The target was a proteinase inhibitor I42 chagasin domain-containing protein from Chloroflexales.

Target sequence: MVVTLPPASPEVTLAVGQVIRLIPPQDAAGWNISYSDDILTMLTAADQVDHPGDTGWQLRAIRPGQTDAMVTSRPEPCPTSQPCSPPVMQFTLSVIVRT

Starting nanobody (numbered sequentially, like the target): QVQLVESGGGLVQAGGSLRLSCAASGRTSRIQLMGWFRQAPGKEREIVGAILWKTGITYYADSVRGRVTISRDYAQNTVYLQMNSLKPEDTAVYYCAASESRWIMYMDSEEQYDYWGQGTQVTVSS

In silico complex, binder last:
Amino acid sequence: MVVTLPPASPEVTLAVGQVIRLIPPQDAAGWNISYSDDILTMLTAADQVDHPGDTGWQLRAIRPGQTDAMVTSRPEPCPTSQPCSPPVMQFTLSVIVRT
Amino acid sequence: QVQLVESGGGLVQAGGSLRLSCAASGRTSRIQLMGWFRQAPGKEREIVGAILWKTGITYYADSVRGRVTISRDYAQNTVYLQMNSLKPEDTAVYYCAASESRWIMYMDSEEQYDYWGQGTQVTVSS
Repeated sequence: MVVTLPPASPEVTLAVGQVIRLIPPQDAAGWNISYSDDILTMLTAADQVDHPGDTGWQLRAIRPGQTDAMVTSRPEPCPTSQPCSPPVMQFTLSVIVRT
Repeated sequence: QVQLVESGGGLVQAGGSLRLSCAASGRTSRIQLMGWFRQAPGKEREIVGAILWKTGITYYADSVRGRVTISRDYAQNTVYLQMNSLKPEDTAVYYCAASESRWIMYMDSEEQYDYWGQGTQVTVSS
């Protein structure tokens, strides 16, 4: 299943063993993603998780339950001579895993 | 439904400090973002700053950067605005706002926010 963020629905349903690919907006250089490790496992290589690009994150459903997959943008660092506090984006997707 | 009640406004001299509070009540479990806005006389309402509720990541408008701090008490559903080095141009009605949206795109824009408080007056004398 492929889901582009922000998704059309705030909720998706997977079967155990199914893979979801989450694709963040391409206008931020980096992203943080969080979810329950009891329910989903990350397939994307560790050195690509922070910068998934247009490939996105690949996650496998490993146990029935529900978790939020929360995705938060990382803005460019502020110049030292020009302190800033740029706004961030956040997307929260409810992932339900059925038996 | 969420109700927001601001408190802590008042009269303060230039260079002084003031702490505003905003208590959220009702169905607060879905809050994703809290923000502070202000409206000076004759001006449009503008963002002061915002906080992502679960992570505590903050945003501040350039006009107040370095002089304000937003924090939260997660257990009490309360957000704070600490304002320091206050200037006469900080005189405004300050509004608390909250969003339940799962898609936070525009932390600095009024359309991102679903609930608004009644506002609290801050007056900074010269």

All structures and effects described here were computed, and no binding was measured.

## Variant 1: L52Y, R102K

L52Y and R102K sharply lowered predicted binding relative to the reference, initially the starting nanobody. Binder Leu52 (CDR2) had rested against target Gln90, while binder Arg102 (CDR3) formed a salt bridge with target Asp68 and paired backbones with Thr92. The variant could not be placed reliably, leaving the cause unresolved.

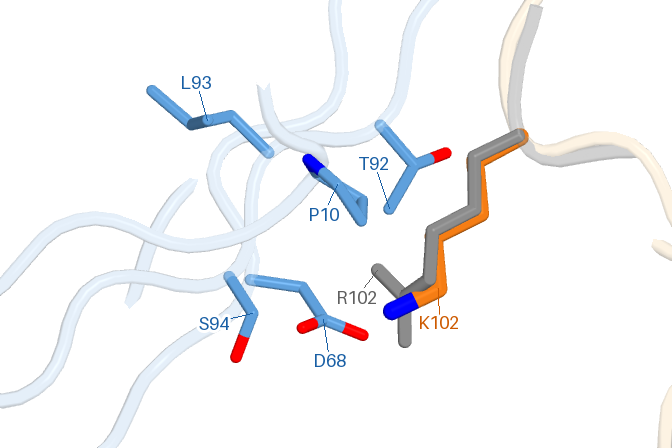
R102K near target Asp68 and Thr92, with the old side chain gray, the new one orange and target residues blue. The close-ups each come from a single predicted structure, whose polar contacts are dashed; only those that persist from model to model count as bonds in the text.

## Variant 2: R102K, M107W

R102K with M107W gave a much weaker predicted binder, again without a trustworthy pose. Binder Met107 (CDR3) had lain against target Pro87 and Val88, where tryptophan may have been too bulky. Lysine at 102, common to both variants so far, was also suspect despite retaining the positive charge.

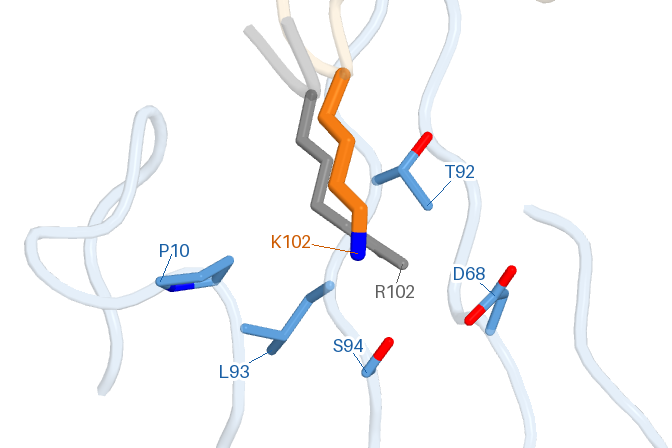
R102K near target Asp68, Thr92 and Ser94.

## Variant 3: I57P, T58Y

Against the reference, the I57P/T58Y variant lost heavily on predicted affinity. In CDR2, binder Ile57 had only grazed target Thr72 and Val88, and binder Thr58 had brushed Ser85. Such light contacts did not explain the loss, and no dependable pose emerged. Proline may have distorted the CDR2 backbone.

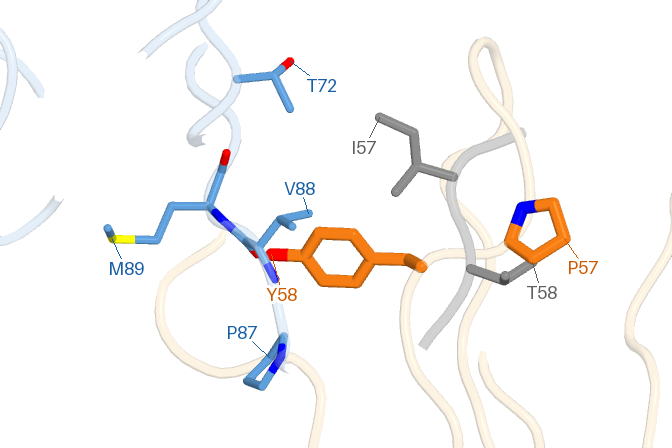
I57P and T58Y laid onto the earlier design's pose, near target Thr72, Pro87 and Val88.

## Variant 4: R102H, W103F

R102H with W103F left predicted binding about the same and was not adopted. Binder His102 gave up the salt bridge to target Asp68, but kept the backbone pairing with Thr92 and reached Pro10. Binder Phe103 covered the same nonpolar target patch as tryptophan: Pro6, Pro7, Pro10 and Phe91. Neither the salt bridge nor the larger ring appeared essential.

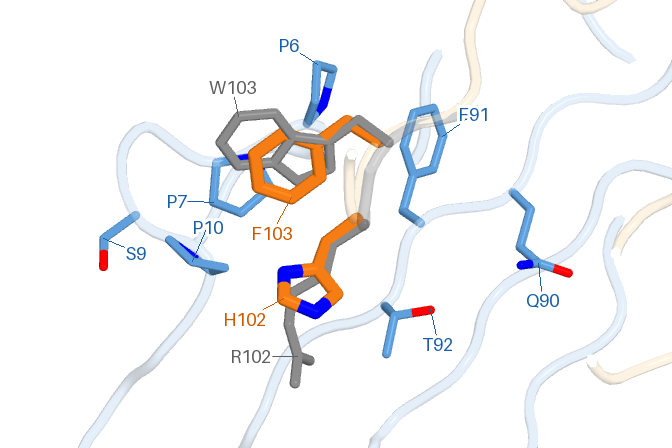
R102H and W103F near target Pro6, Pro7, Pro10, Phe91 and Thr92.

## Variant 5: W103V, Y106N

The W103V/Y106N variant showed a predicted affinity gain and became the reference. Binder Val103 retained target Pro6 and Phe91 while releasing Pro7 and Pro10. Binder position 106, also in CDR3, made no lasting contact as either residue. A compact, β-branched valine may have suited backbone pairing with the target strand, although the mutations' contributions could not be separated.

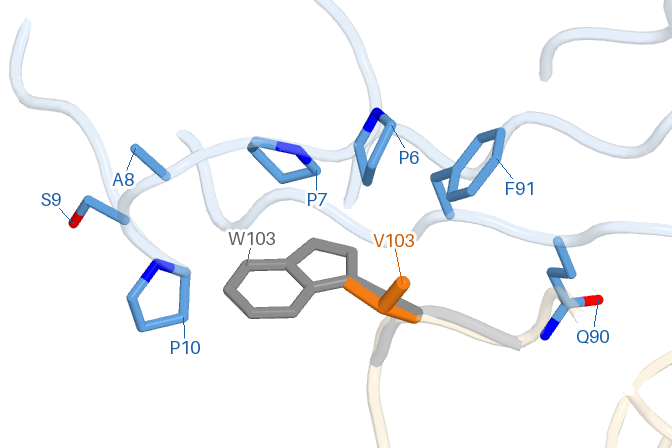
W103V near target Pro6, Pro7, Pro10 and Phe91.

## Variant 6: R102H, M107V

With R102H and M107V in place, predicted binding rose, and both were carried forward. Binder His102 again held target Thr92 without the Asp68 salt bridge. Binder Val107 touched only target Val88, whereas methionine had also reached Pro87. Elsewhere, binder Gln32 (CDR1) gained a hydrogen bond to target Gln90, and binder Tyr59 (CDR2) settled against Val88. The shorter side chain at 107 may have let these loops seat more closely.

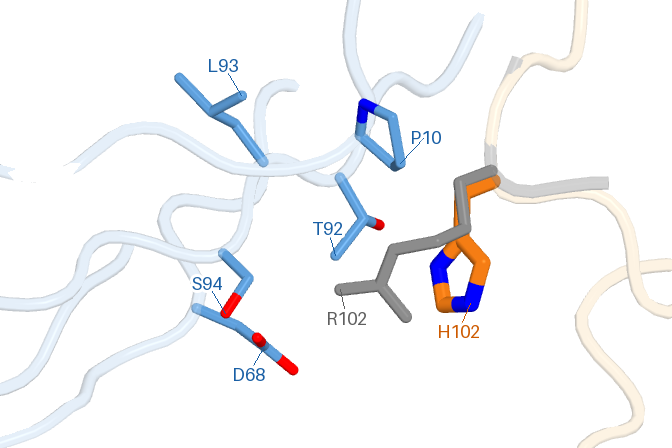
R102H near target Pro10, Asp68 and Thr92.

## Variant 7: L33A, H102R

L33A and H102R left predicted binding level with the reference and were not kept. Binder Arg102 recovered the salt bridge to target Asp68 and added a hydrogen bond to the Thr92 backbone. Binder position 33 (CDR1) had no persistent target contact before or after. Either the added bonds were worth little, or shortening Leu33 offset them.

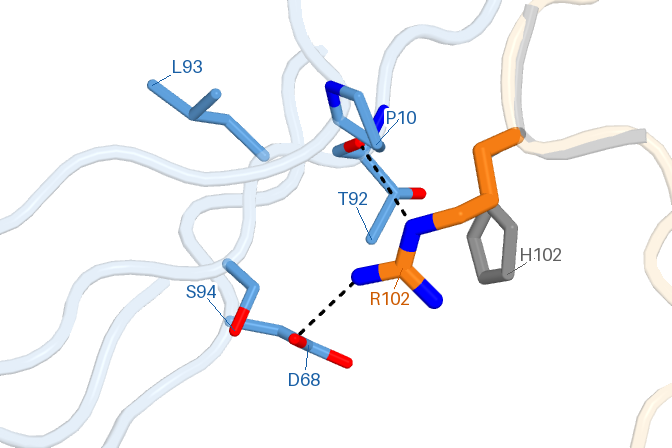
H102R near target Asp68 and Thr92.

## Variant 8: I57V, Y59S

I57V with Y59S produced a weaker predicted binder. In the reference, binder Ile57 lay against target Pro75 and Val88, and binder Tyr59 against Ser85 and Val88. Val57 merely skimmed Pro75, and Ser59 scarcely reached Pro86 and Val88. The smaller side chains probably left this largely nonpolar loop surface poorly covered.

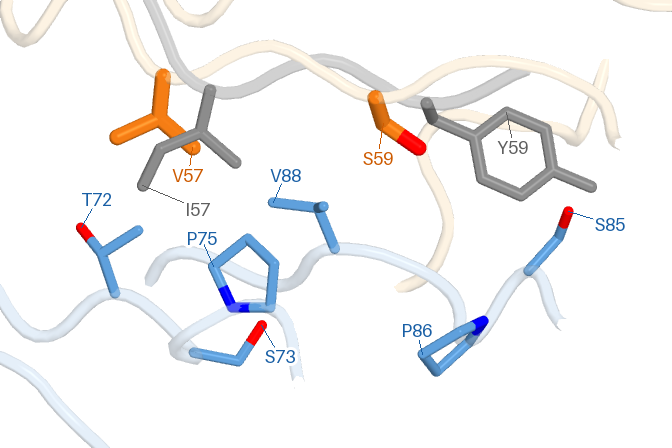
I57V and Y59S near target Pro75, Ser85, Pro86 and Val88.

## Variant 9: L52Y, Y59D

The L52Y/Y59D variant fell far behind the reference in predicted affinity. Binder Tyr52 kept leucine's contacts with target Val88 and Gln90 and hydrogen-bonded to the Val88 backbone, but binder Asp59 only brushed Ser85 and Pro86. Binder Gln32 lost its bond to target Gln90, and binder Ile57 left Pro75 and Val88. New contacts, including a salt bridge from binder Lys54 to target Asp68, evidently did not compensate.

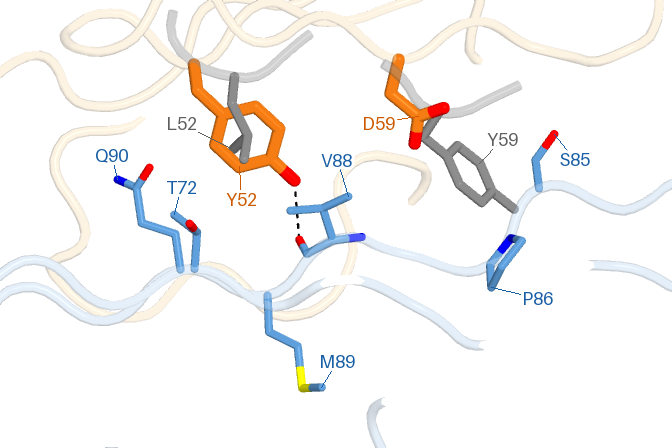
L52Y and Y59D near target Ser85, Pro86, Val88 and Gln90.

## Variant 10: H102R, S109R

H102R with S109R improved predicted binding, and this variant became the reference. Binder Arg102 restored the salt bridge to target Asp68 while preserving the pairing with Thr92. Binder position 109 (CDR3) formed no stable contact as serine or arginine. Because H102R had brought no gain alongside L33A, the salt bridge could not be given sole credit, and the contacts did not explain any effect of Arg109.

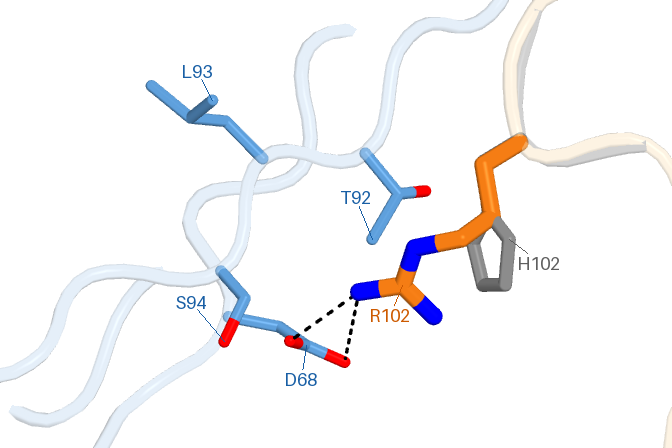
H102R near target Asp68, Thr92 and Ser94.

## Variant 11: L52F, D108E

The L52F/D108E variant showed a predicted affinity loss. Binder Phe52 added target Thr72 to leucine's contacts, while binder position 108 (CDR3) remained unengaged. Binder Gln32 switched its hydrogen bond from target Gln90 to Thr92, binder Lys54 and Thr55 met target Met70, and binder Ile57 lost Pro75 and Val88. The ring appeared to shift the neighboring loops.

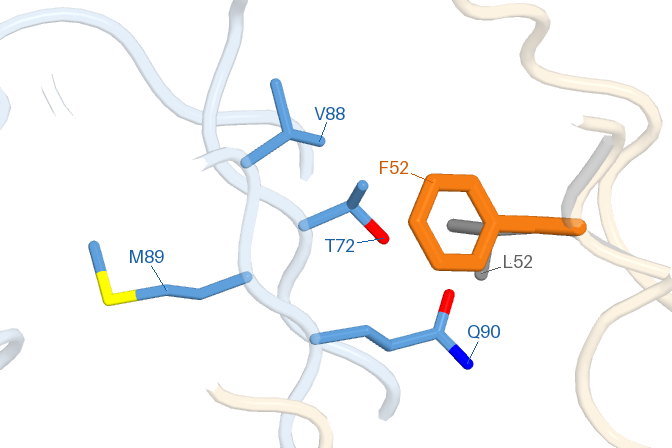
L52F near target Thr72, Val88 and Gln90, with the old binder laid onto the new pose.

## Variant 12: Y59I, R102S

With Y59I and R102S in place, predicted binding fell. Binder Ile59 held target Val88 but not Ser85, and binder Ser102 kept the Thr92 pairing without the Asp68 salt bridge. Binder Leu52 also lost target Gln90, binder Ile57 lost Val88, and framework Arg65 lost its hydrogen bond to target Ser85. Since the salt bridge had been dispensable earlier, loosening around CDR2 plausibly contributed.

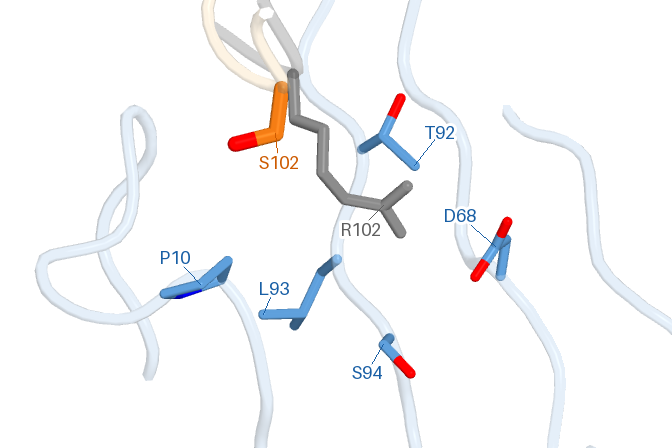
R102S near target Asp68 and Thr92.

## Variant 13: L33A, L52F

L33A and L52F lowered predicted binding relative to the reference. Binder Ala33, like leucine, made no sustained target contact. Binder Phe52 again reached target Thr72, as binder Gln32 moved from target Gln90 to Thr92 and binder Ile57 left Pro75 and Val88, now meeting target Asn32. The same rearrangement with a different partner mutation implicated Phe52.

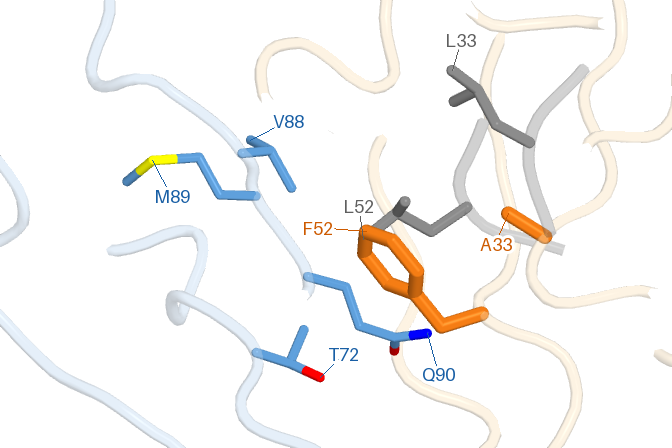
L33A and L52F, with target Thr72, Val88 and Gln90.

## Variant 14: L52F, S101N

L52F with S101N gave a much weaker predicted binder. Binder Phe52 contacted target Thr72, Val88 and Gln90, and binder Gln32 and Ile57 shifted as in variant 13. Binder position 101 (CDR3) stayed off the target as either residue, so the contacts did not account for the steeper decline.

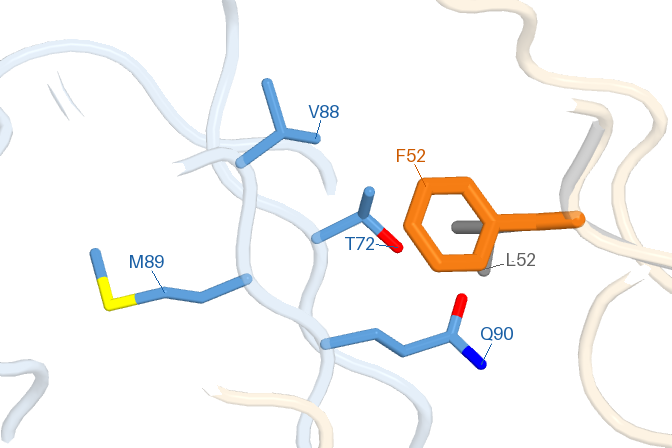
L52F near target Thr72, Val88 and Gln90, with the old binder laid onto the new pose.

## Variant 15: Q32G, M105L

Against the reference, the Q32G/M105L variant lost on predicted affinity. Glycine at binder position 32 removed the amide that had hydrogen-bonded to target Gln90. In CDR3, binder Leu105 retained target Met89 and Phe91 but no longer touched Pro6, which the longer, more flexible methionine had reached. Either loss could have been responsible.

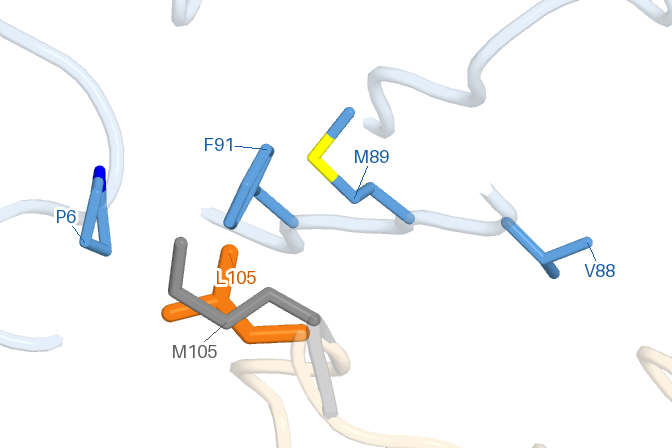
M105L near target Pro6, Met89 and Phe91.

## Variant 16: L52T, R102H

L52T with R102H impaired predicted binding. Binder Thr52 made only glancing contact with target Val88 and Gln90. Binder His102 kept Thr92 and exchanged the Asp68 salt bridge for contacts with target Pro7 and Pro10. Binder Thr55 replaced Gln32 as the hydrogen-bond partner of target Gln90, and binder Ile57 traded Pro75 for Thr72. As histidine had been tolerated before, the small, polar threonine was the likelier cause.

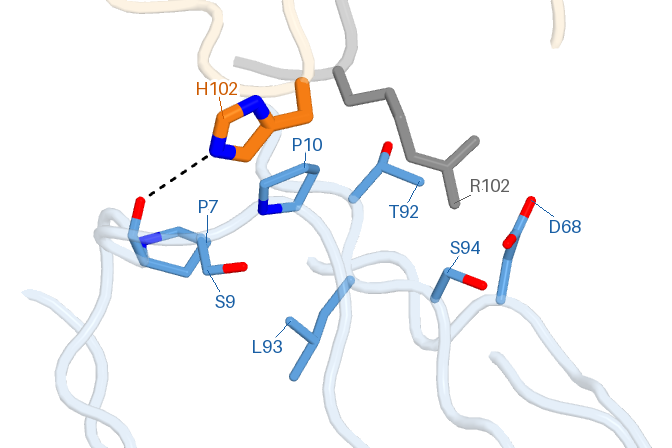
R102H near target Pro7, Pro10, Asp68 and Thr92.

## Variant 17: I57M, Y59E

The I57M/Y59E variant roughly matched the reference in predicted affinity and was not adopted. Binder Met57 kept target Pro75 and Val88 and extended to Ser73, Arg74 and Pro86. Binder Glu59 lost target Ser85 but lay against Val88 and hydrogen-bonded to its backbone. These gains may have balanced the loss of the tyrosine ring.

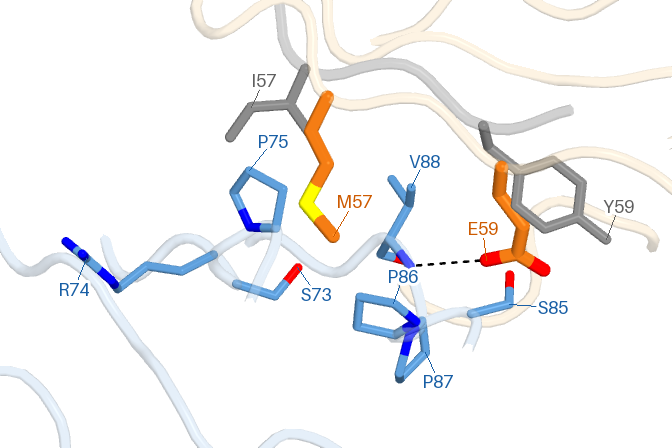
I57M and Y59E near target Ser73, Arg74, Pro75, Pro86 and Val88.

## Variant 18: L52F, V103F

With L52F and V103F in place, predicted binding fell steeply. Binder Phe52 again added target Thr72, while binder Phe103 kept Phe91 but exchanged Pro6 for Pro7 and Pro10. Binder Gln32, Ile57 and Tyr59 lost their contacts with target Gln90, Val88 and Ser85, respectively. The ring at 103 may have compounded the disturbance associated with Phe52.

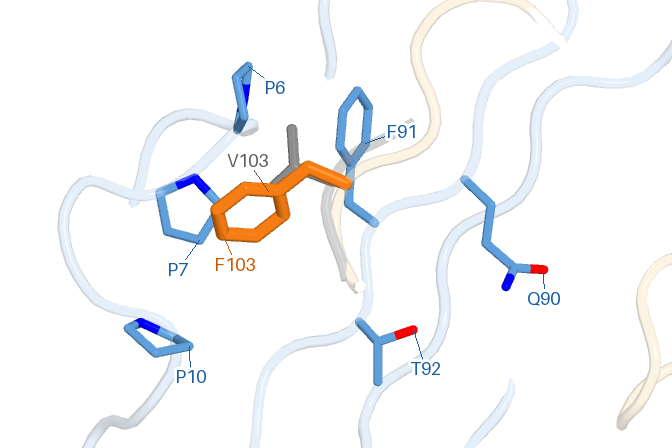
V103F near target Pro6, Pro7, Pro10 and Phe91.

## Final design and the target's preferences

Variant 10 was the best design overall, with a confidently modelled interface and far stronger predicted binding than the starting nanobody. It carried W103V, Y106N, M107V and S109R, with position 102 returned to arginine.

Final sequence: QVQLVESGGGLVQAGGSLRLSCAASGRTSRIQLMGWFRQAPGKEREIVGAILWKTGITYYADSVRGRVTISRDYAQNTVYLQMNSLKPEDTAVYYCAASESRVIMNVDREEQYDYWGQGTQVTVSS

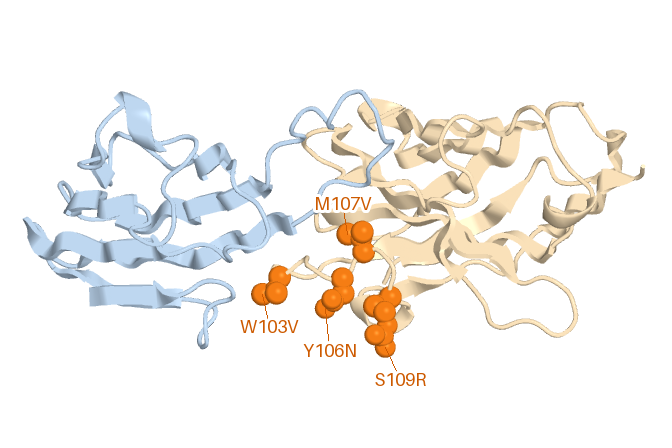
The final complex, with the target pale blue, the binder pale orange and side chains that differ from the start as orange spheres.

The predictions favored a CDR3 paired along the target strand, with binder Arg102 and Ile104 making backbone hydrogen bonds to target Thr92 and Gln90. Arginine at 102 also reached target Asp68, although histidine was a workable alternative. Nonpolar binder side chains covered the adjoining surface: compact Val103 on target Pro6 and Phe91, flexible Met105 on Pro6, Met89 and Phe91, and compact Val107 on Val88.

In CDR2, the models preferred medium-sized, aliphatic Leu52 against target Val88 and Gln90. Binder positions 57 and 59 appeared to need enough length to reach Val88, supplied by isoleucine with tyrosine or by methionine with glutamate. Polar contacts completed the interface, from binder Gln32 to target Gln90 and from framework Asp62 and Arg65 to target Ser85.

The predictions argued most consistently against aromatic residues at binder position 52. Threonine there, lysine at 102, proline at 57, short side chains at 59, tryptophan at 107 and the Q32G/M105L pair also appeared only in poorer variants, though no mutation was tested alone. New contacts did not pay off in the models when they came at the expense of the hold on target Val88 and Gln90.